# Designing a minibinder against a viral histone-like protein

The target is a viral histone-like protein from Parabacteroides, possibly a single domain of it.

Target sequence: MAVRYKLTKINDNITGKEQVKYSVTTVSYGNVNLDMLAEQMADASTFTYGDVKGMIENLTLLISEALKEGNTVTIDGLGTFSVTAQPNRDVEEPSKIRAESIKLKGIGFKPSPKLKDRLSDIEFTRLK

Starting binder: PSEEDRREFDRAAREFEEELRRRTATVASNNRLVELALRAGTGRSRQIAIDLQLAFLEQAIENR

A model of the two together, with the target as the first chain:
């Protein structure tokens, strides 16, 4: 089974040359959610479905609480989670910025080398 | 987080590691470890709990 992709033509009038470029986007077969993962893991282990689901939910809580304490979180074989911040408004004078004017910007994820290696044999096929 | 909470977590983590080695770990003991990691309130305690939970899952898969 391969990851499907499609090509979308990019309009190239910037240089005045006739350059045709294409963007590549993947097209998923679907979504695998926590329930489906927990069922697969329970089938492959001595745990029940409920045990696995509970342990995964515990994992999400441990990650979120560690991030709130100012830590990064690493899951071997998957990657590292982190947080980024932004000001509530444009910063004009650093001396006027206080912690209360800073909010969460986003959650970063850096894939581990092991995960990248596991995907190194990935194959692609064009969506028709 | 209190020093007592951190010490209680450290003891529970060592006990759970021993349970893994002896293959006597349970979902209940893992849940207790998670609770204690959250009470200890440090990134170290939570990372340890994550690592031990993953080891517990791996063991259950290998021993099926």

All structures and outcomes here are computed predictions, and real binding may differ.

## Step 1: Q47D

What does Q47D do in the binder's third helix?

Prediction: The mutation is expected to be damaging. Q47 lies against target T74 and hydrogen-bonds to its backbone, whereas the variant cannot be placed reliably on the target. Aspartate is shorter and cannot donate a side-chain hydrogen bond, which may explain the loss.

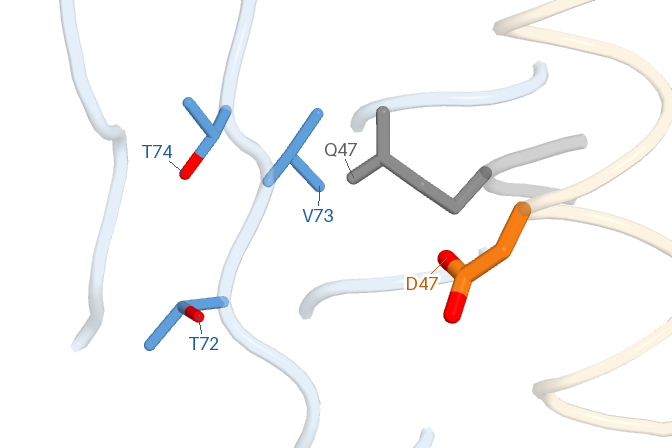
Q47D beside target T72, V73 and T74, with the old side chain gray, the new one orange and target residues blue. Dashes in these pictures mark polar contacts in a single prediction; some don't hold up in repeat predictions, and the text doesn't count them.

## Step 2: G43P

How does G43P fare in the same helix?

Prediction: It is predicted to destabilize the complex. G43 only grazes target N71, yet with proline no dependable binding arrangement emerges. Proline's rigid ring may distort the local backbone.

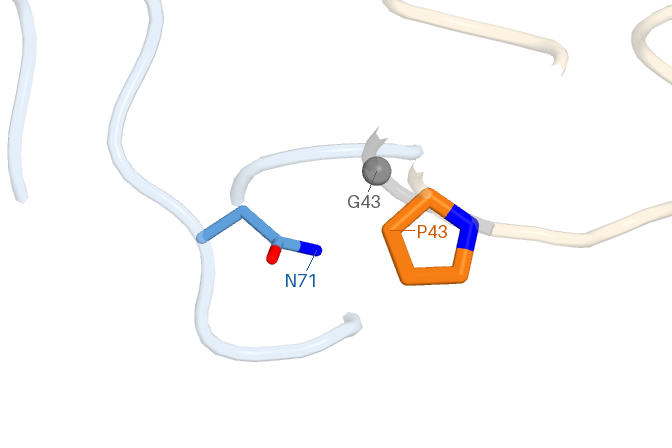
G43P near target N71.

## Step 3: R64S

What follows from R64S at the binder's C-terminus?

Prediction: This change should be neutral, and it is not kept. R64 touches target D43, A44 and S45, hydrogen-bonding to the backbones of D43 and S45. Serine bonds to the A44 backbone and still touches S45, apparently an adequate substitute.

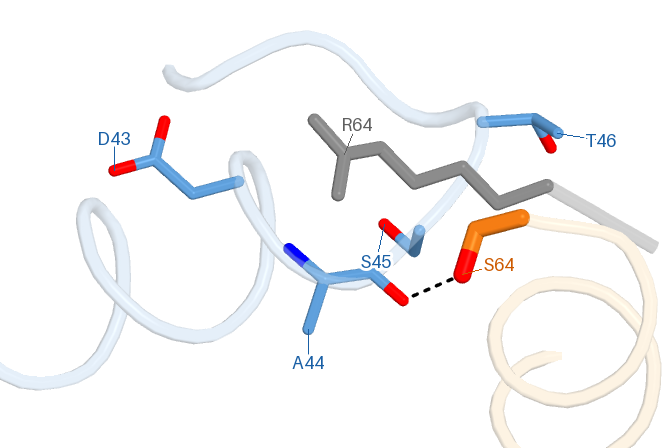
R64S with target D43, A44, S45 and T46.

## Step 4: A60G

What happens when A60G removes a methyl group late in helix 3?

Prediction: The model finds it advantageous, and this design becomes the incumbent, the best so far. The backbone hydrogen bond to target T46 survives, while contact with target F47 disappears. The contacts do not explain the gain, though glycine might ease the approach of the two backbones.

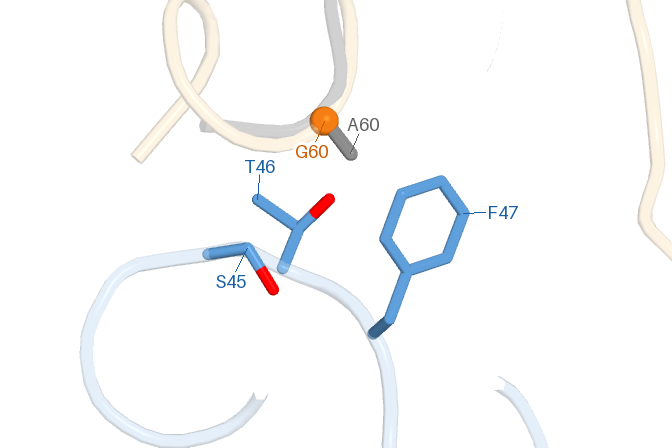
A60G alongside target S45, T46 and F47.

## Step 5: V34N

How does the binder's second helix respond to V34N?

Prediction: A deleterious effect is expected. Both residues touch target N58 and L62, but a polar amide probably suits the leucine less well than valine does. Elsewhere, binder I50 gains target I63 and binder L57 loses target M41.

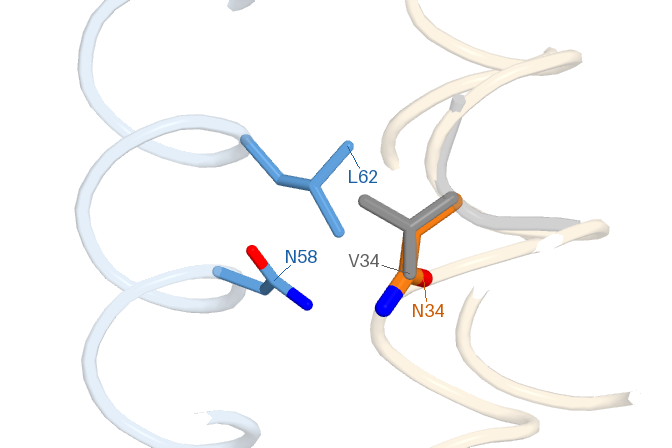
V34N against target N58 and L62.

## Step 6: L38V

What does L38V, a shorter hydrophobic residue in helix 2, bring?

Prediction: The complex is predicted to be destabilized. Leucine rests against target L61, L62 and E65, while valine only brushes the two leucines. Binder A49 also loses target L62. Hydrophobicity without sufficient reach seems inadequate here.

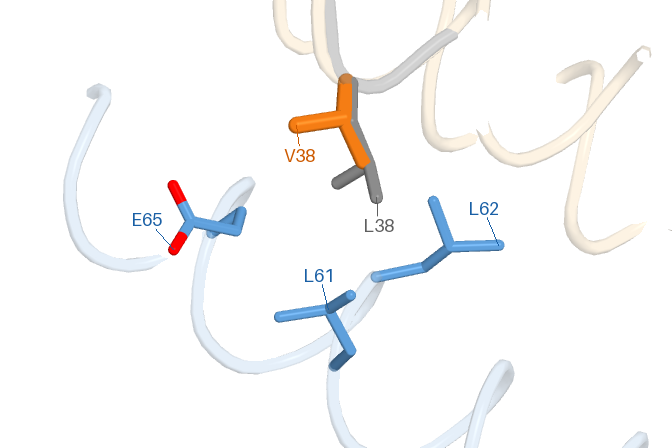
L38V facing target L61, L62 and E65.

## Step 7: R46L+I50T+I61W

How do R46L+I50T+I61W act together along helix 3?

Prediction: The combination is computed to be severely damaging. Positions 46 and 50 both lose target L62, with L46 retaining target E65 and A66, and T50 retaining target L59. W61 settles against target M41 and A44, where isoleucine only skimmed A44 and S45. Uncovering L62 may be costly, but no single mutation can be blamed.

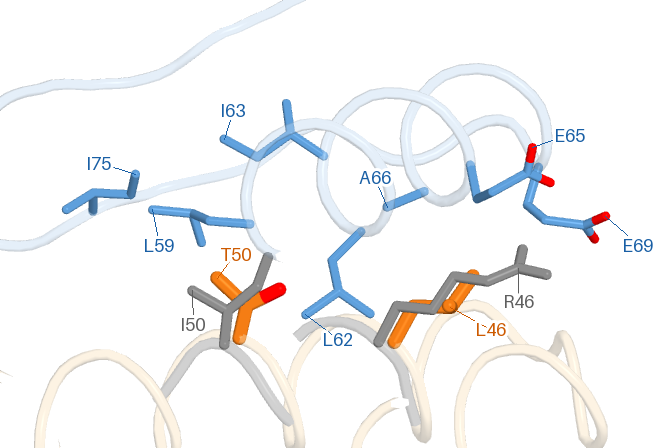
R46L and I50T with target L59, L62, I63, E65 and A66.

## Step 8: Q53Y

What comes of Q53Y in the middle of helix 3?

Prediction: It should be strongly deleterious. Tyrosine keeps glutamine's contact and backbone hydrogen bond with target M55 and adds target L59, while binder R64 gains target D43. These contacts do not account for the decline, although the ring may be too bulky.

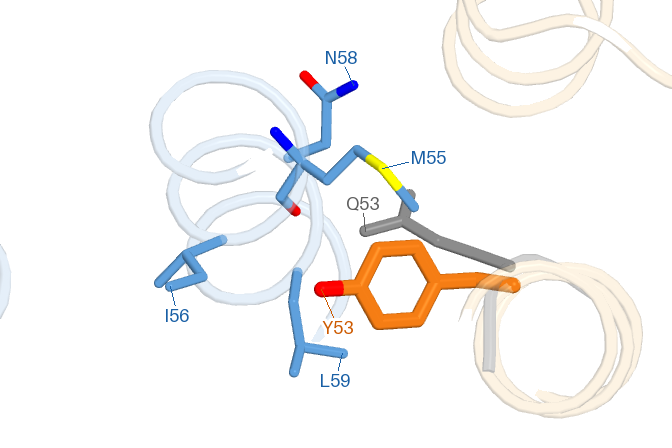
Q53Y near target M55, N58 and L59.

## Step 9: E35A

What does removing a charge from helix 2 with E35A do?

Prediction: The mutation is expected to be tolerated, and the incumbent stays. Neither residue makes lasting contact with the target, which presumably explains the indifference.

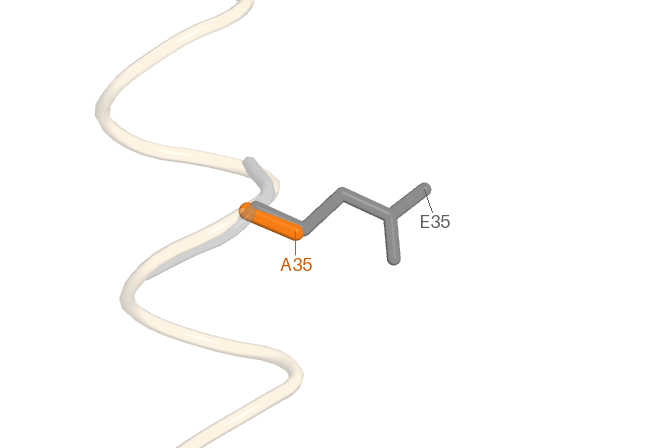
E35A, with no target residue close enough to draw.

## Step 10: R46N+I50L+G60S

What is the joint effect of R46N+I50L+G60S in helix 3?

Prediction: Together they are predicted to destabilize the complex. N46 keeps target L62 and A66 but loses E65. L50 keeps target L59 and trades L62 for I63 and I75. S60 hydrogen-bonds to target T46 and touches F47, and binder Q53 gains a bond to target N58. The new contacts evidently do not compensate, and the cause cannot be isolated.

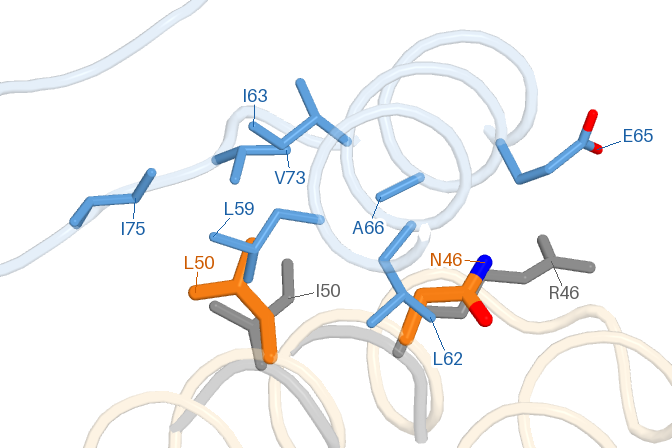
I50L and R46N among target L59, L62, I63, E65, A66 and I75.

## Step 11: L38A

How does L38A compare with the incumbent?

Prediction: A damaging result is expected. Alanine holds none of leucine's contacts with target L61, L62 and E65, and binder A49 again loses L62. As with valine, the side chain is probably too short to cover this patch.

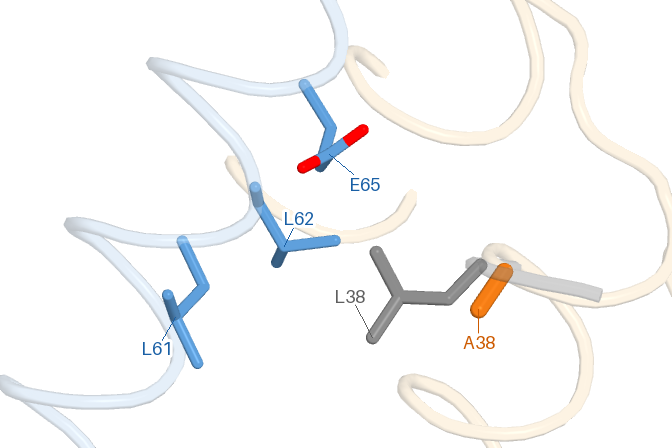
L38A opposite target L61, L62 and E65.

## Step 12: G43E

What happens when G43E adds a charged side chain to helix 3?

Prediction: The effect is computed to be neutral, so the mutation is left behind. Glutamate makes fuller contact with target N71, and binder Q53 gains a hydrogen bond to target N58. Since a side chain fits here, proline's trouble more likely comes from its backbone constraints.

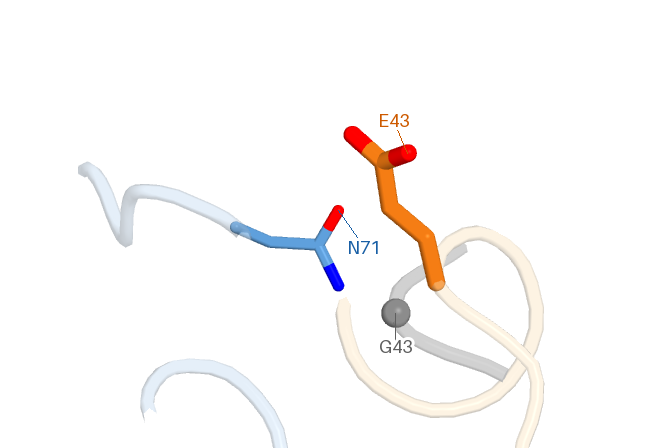
G43E next to target N71.

## Step 13: I61M

What does I61M do near the end of helix 3?

Prediction: It is predicted to be beneficial, and it joins A60G in a new incumbent. Isoleucine only skims target A44 and S45, whereas methionine nestles against both and reaches target M41. Its flexible, unbranched chain plausibly follows this surface better.

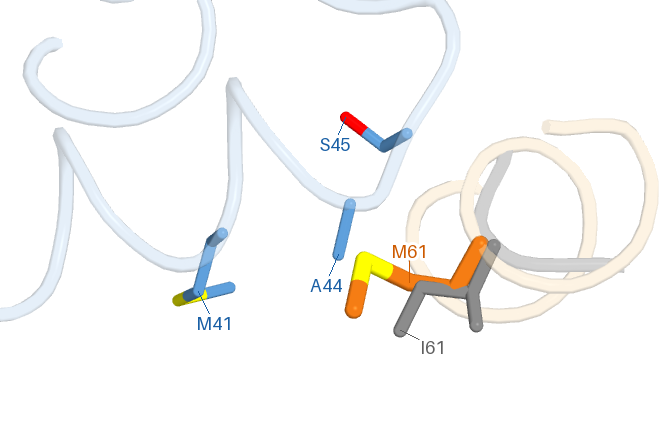
I61M with target M41, A44 and S45.

## Step 14: L38K+G43H+Q53R

How does the binder take L38K+G43H+Q53R, spread over helices 2 and 3?

Prediction: The set should be severely deleterious. In the incumbent, L38 covers target L61, L62 and E65, G43 grazes target N71, and Q53 hydrogen-bonds to target M55 and N58. The variant has no reliable placement. Two positive charges near hydrophobic surface may be responsible, but their effects cannot be separated from the histidine's.

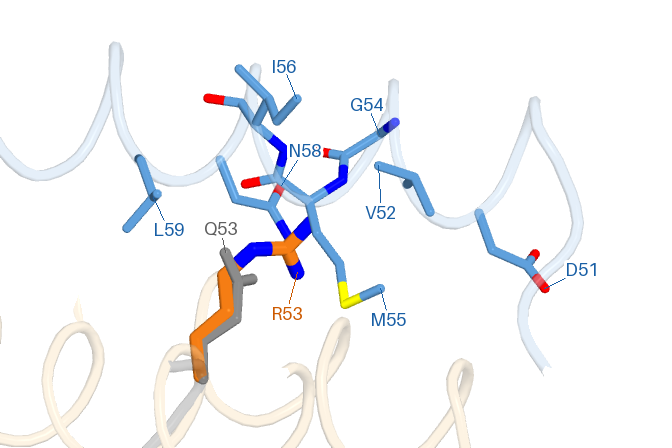
Q53R, laid onto the earlier design's pose, near target M55, N58 and L59.

## Step 15: N30W

What results from placing a large aromatic residue in helix 2 with N30W?

Prediction: The model expects it to destabilize the complex greatly. Asparagine scarcely reaches target M55 and N58, while tryptophan presses against both. Binder R46 gains a salt bridge to target E69, but binder A49 loses target L62. The ring may push the binder out of its close fit.

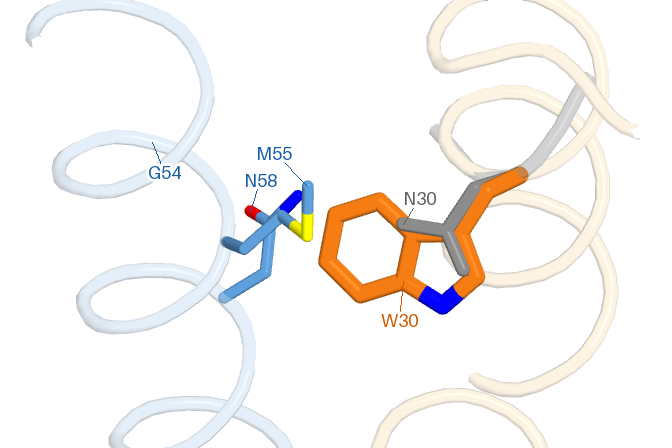
N30W beside target G54, M55 and N58.

## Step 16: L38Y

Where does L38Y leave the design?

Prediction: It is expected to be strongly damaging. Despite its size, tyrosine keeps no steady hold on the target, forfeiting L61, L62 and E65. With valine and alanine also falling short, this site appears to need leucine's shape as well as its reach.

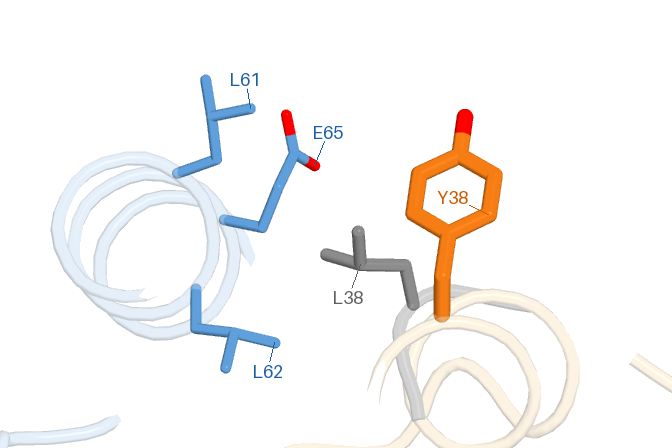
L38Y near target L61, L62 and E65.

## Step 17: V27F+F56I+R64W

What do V27F+F56I+R64W do across helix 2, helix 3 and the C-terminus?

Prediction: A sharply deleterious effect is computed. In the incumbent, V27 touches target F47 and D51, F56 touches target F47 and M55, and R64 touches target A44 and S45. The variant yields no trustworthy arrangement. Reshaping two partners of F47 at once may spoil the fit, though the tryptophan could also contribute.

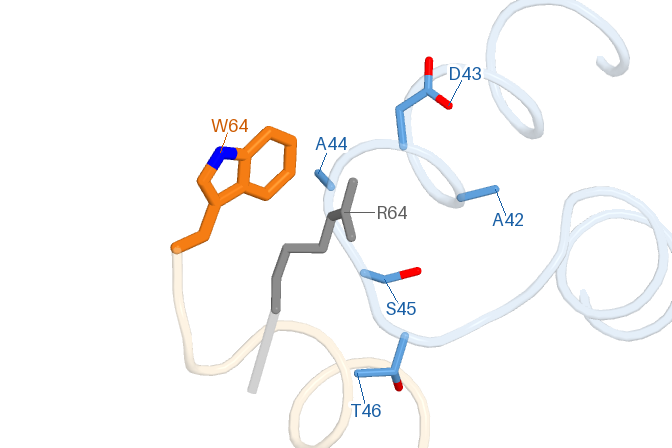
R64W, laid onto the earlier design's pose, by target D43, A44 and S45.

## Step 18: R23G+R46L+Q53T

What is the outcome of R23G+R46L+Q53T, in a binder loop and helix 3?

Prediction: The trio is predicted to stabilize the complex, and all three mutations are kept. Position 23 has no lasting target contact before or after. L46 retains target E65 and A66 but loses L62 and the hydrogen bond to the E65 backbone. T53 gives up target M55 and N58 for L59, which binder L54 now also touches.

Better burial of target L59 may outweigh the lost hydrogen bonds, but no mutation earns the credit alone. R46L also appears in the damaging combination of step 7, so the accompanying mutations matter.

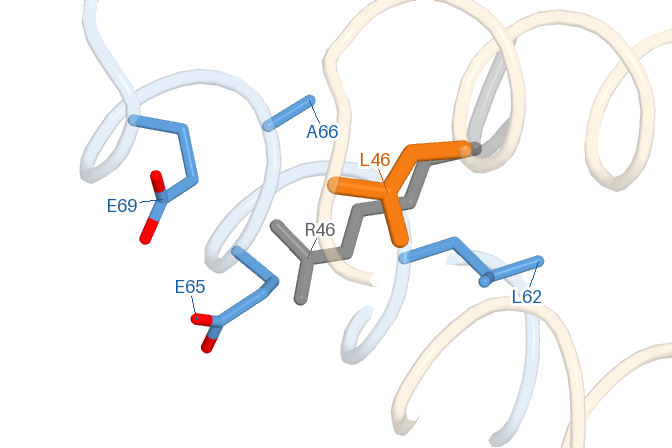
R46L with target L62, E65, A66 and E69.

## The final design

The best design carries R23G+R46L+Q53T+A60G+I61M. It is predicted to be far better than the start, with a confidently modelled interface.

Final binder: PSEEDRREFDRAAREFEEELRRGTATVASNNRLVELALRAGTGRSLQIAIDLTLAFLEQGMENR

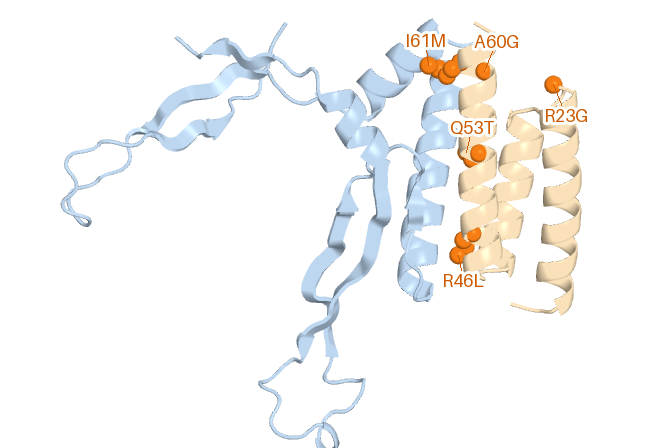
The whole final complex, with the target pale blue, the binder pale orange and side chains that differ from the start as orange spheres.

## What this target wants from a binder

The predictions favor close, largely hydrophobic coverage of the target helix bearing M55, L59 and L62. Binder V34, L38, A49 and I50 surround target L62, while binder I50, T53 and L54 cover target L59. Position 34 prefers valine to a polar amide, and position 38 prefers leucine to every alternative tried. Leucine at 46 and threonine at 53 are supported only in combination with R23G.

Binder V27, F56 and L57 enclose target F47, although none is tested alone. Nearby, the predictions favor glycine at binder position 60, bonded to the target T46 backbone, and flexible methionine at 61, against target M41, A44 and S45. Binder Q47 and N31 supply hydrogen bonds to target T74 and N58, respectively. Binder positions 35, 43 and 64 allow some variation.

The predictions argue against proline at binder position 43, aspartate at 47, and large aromatic rings at 30, 38 or 53. They favor side chains that fit the surface, since extra contacts alone often bring no gain.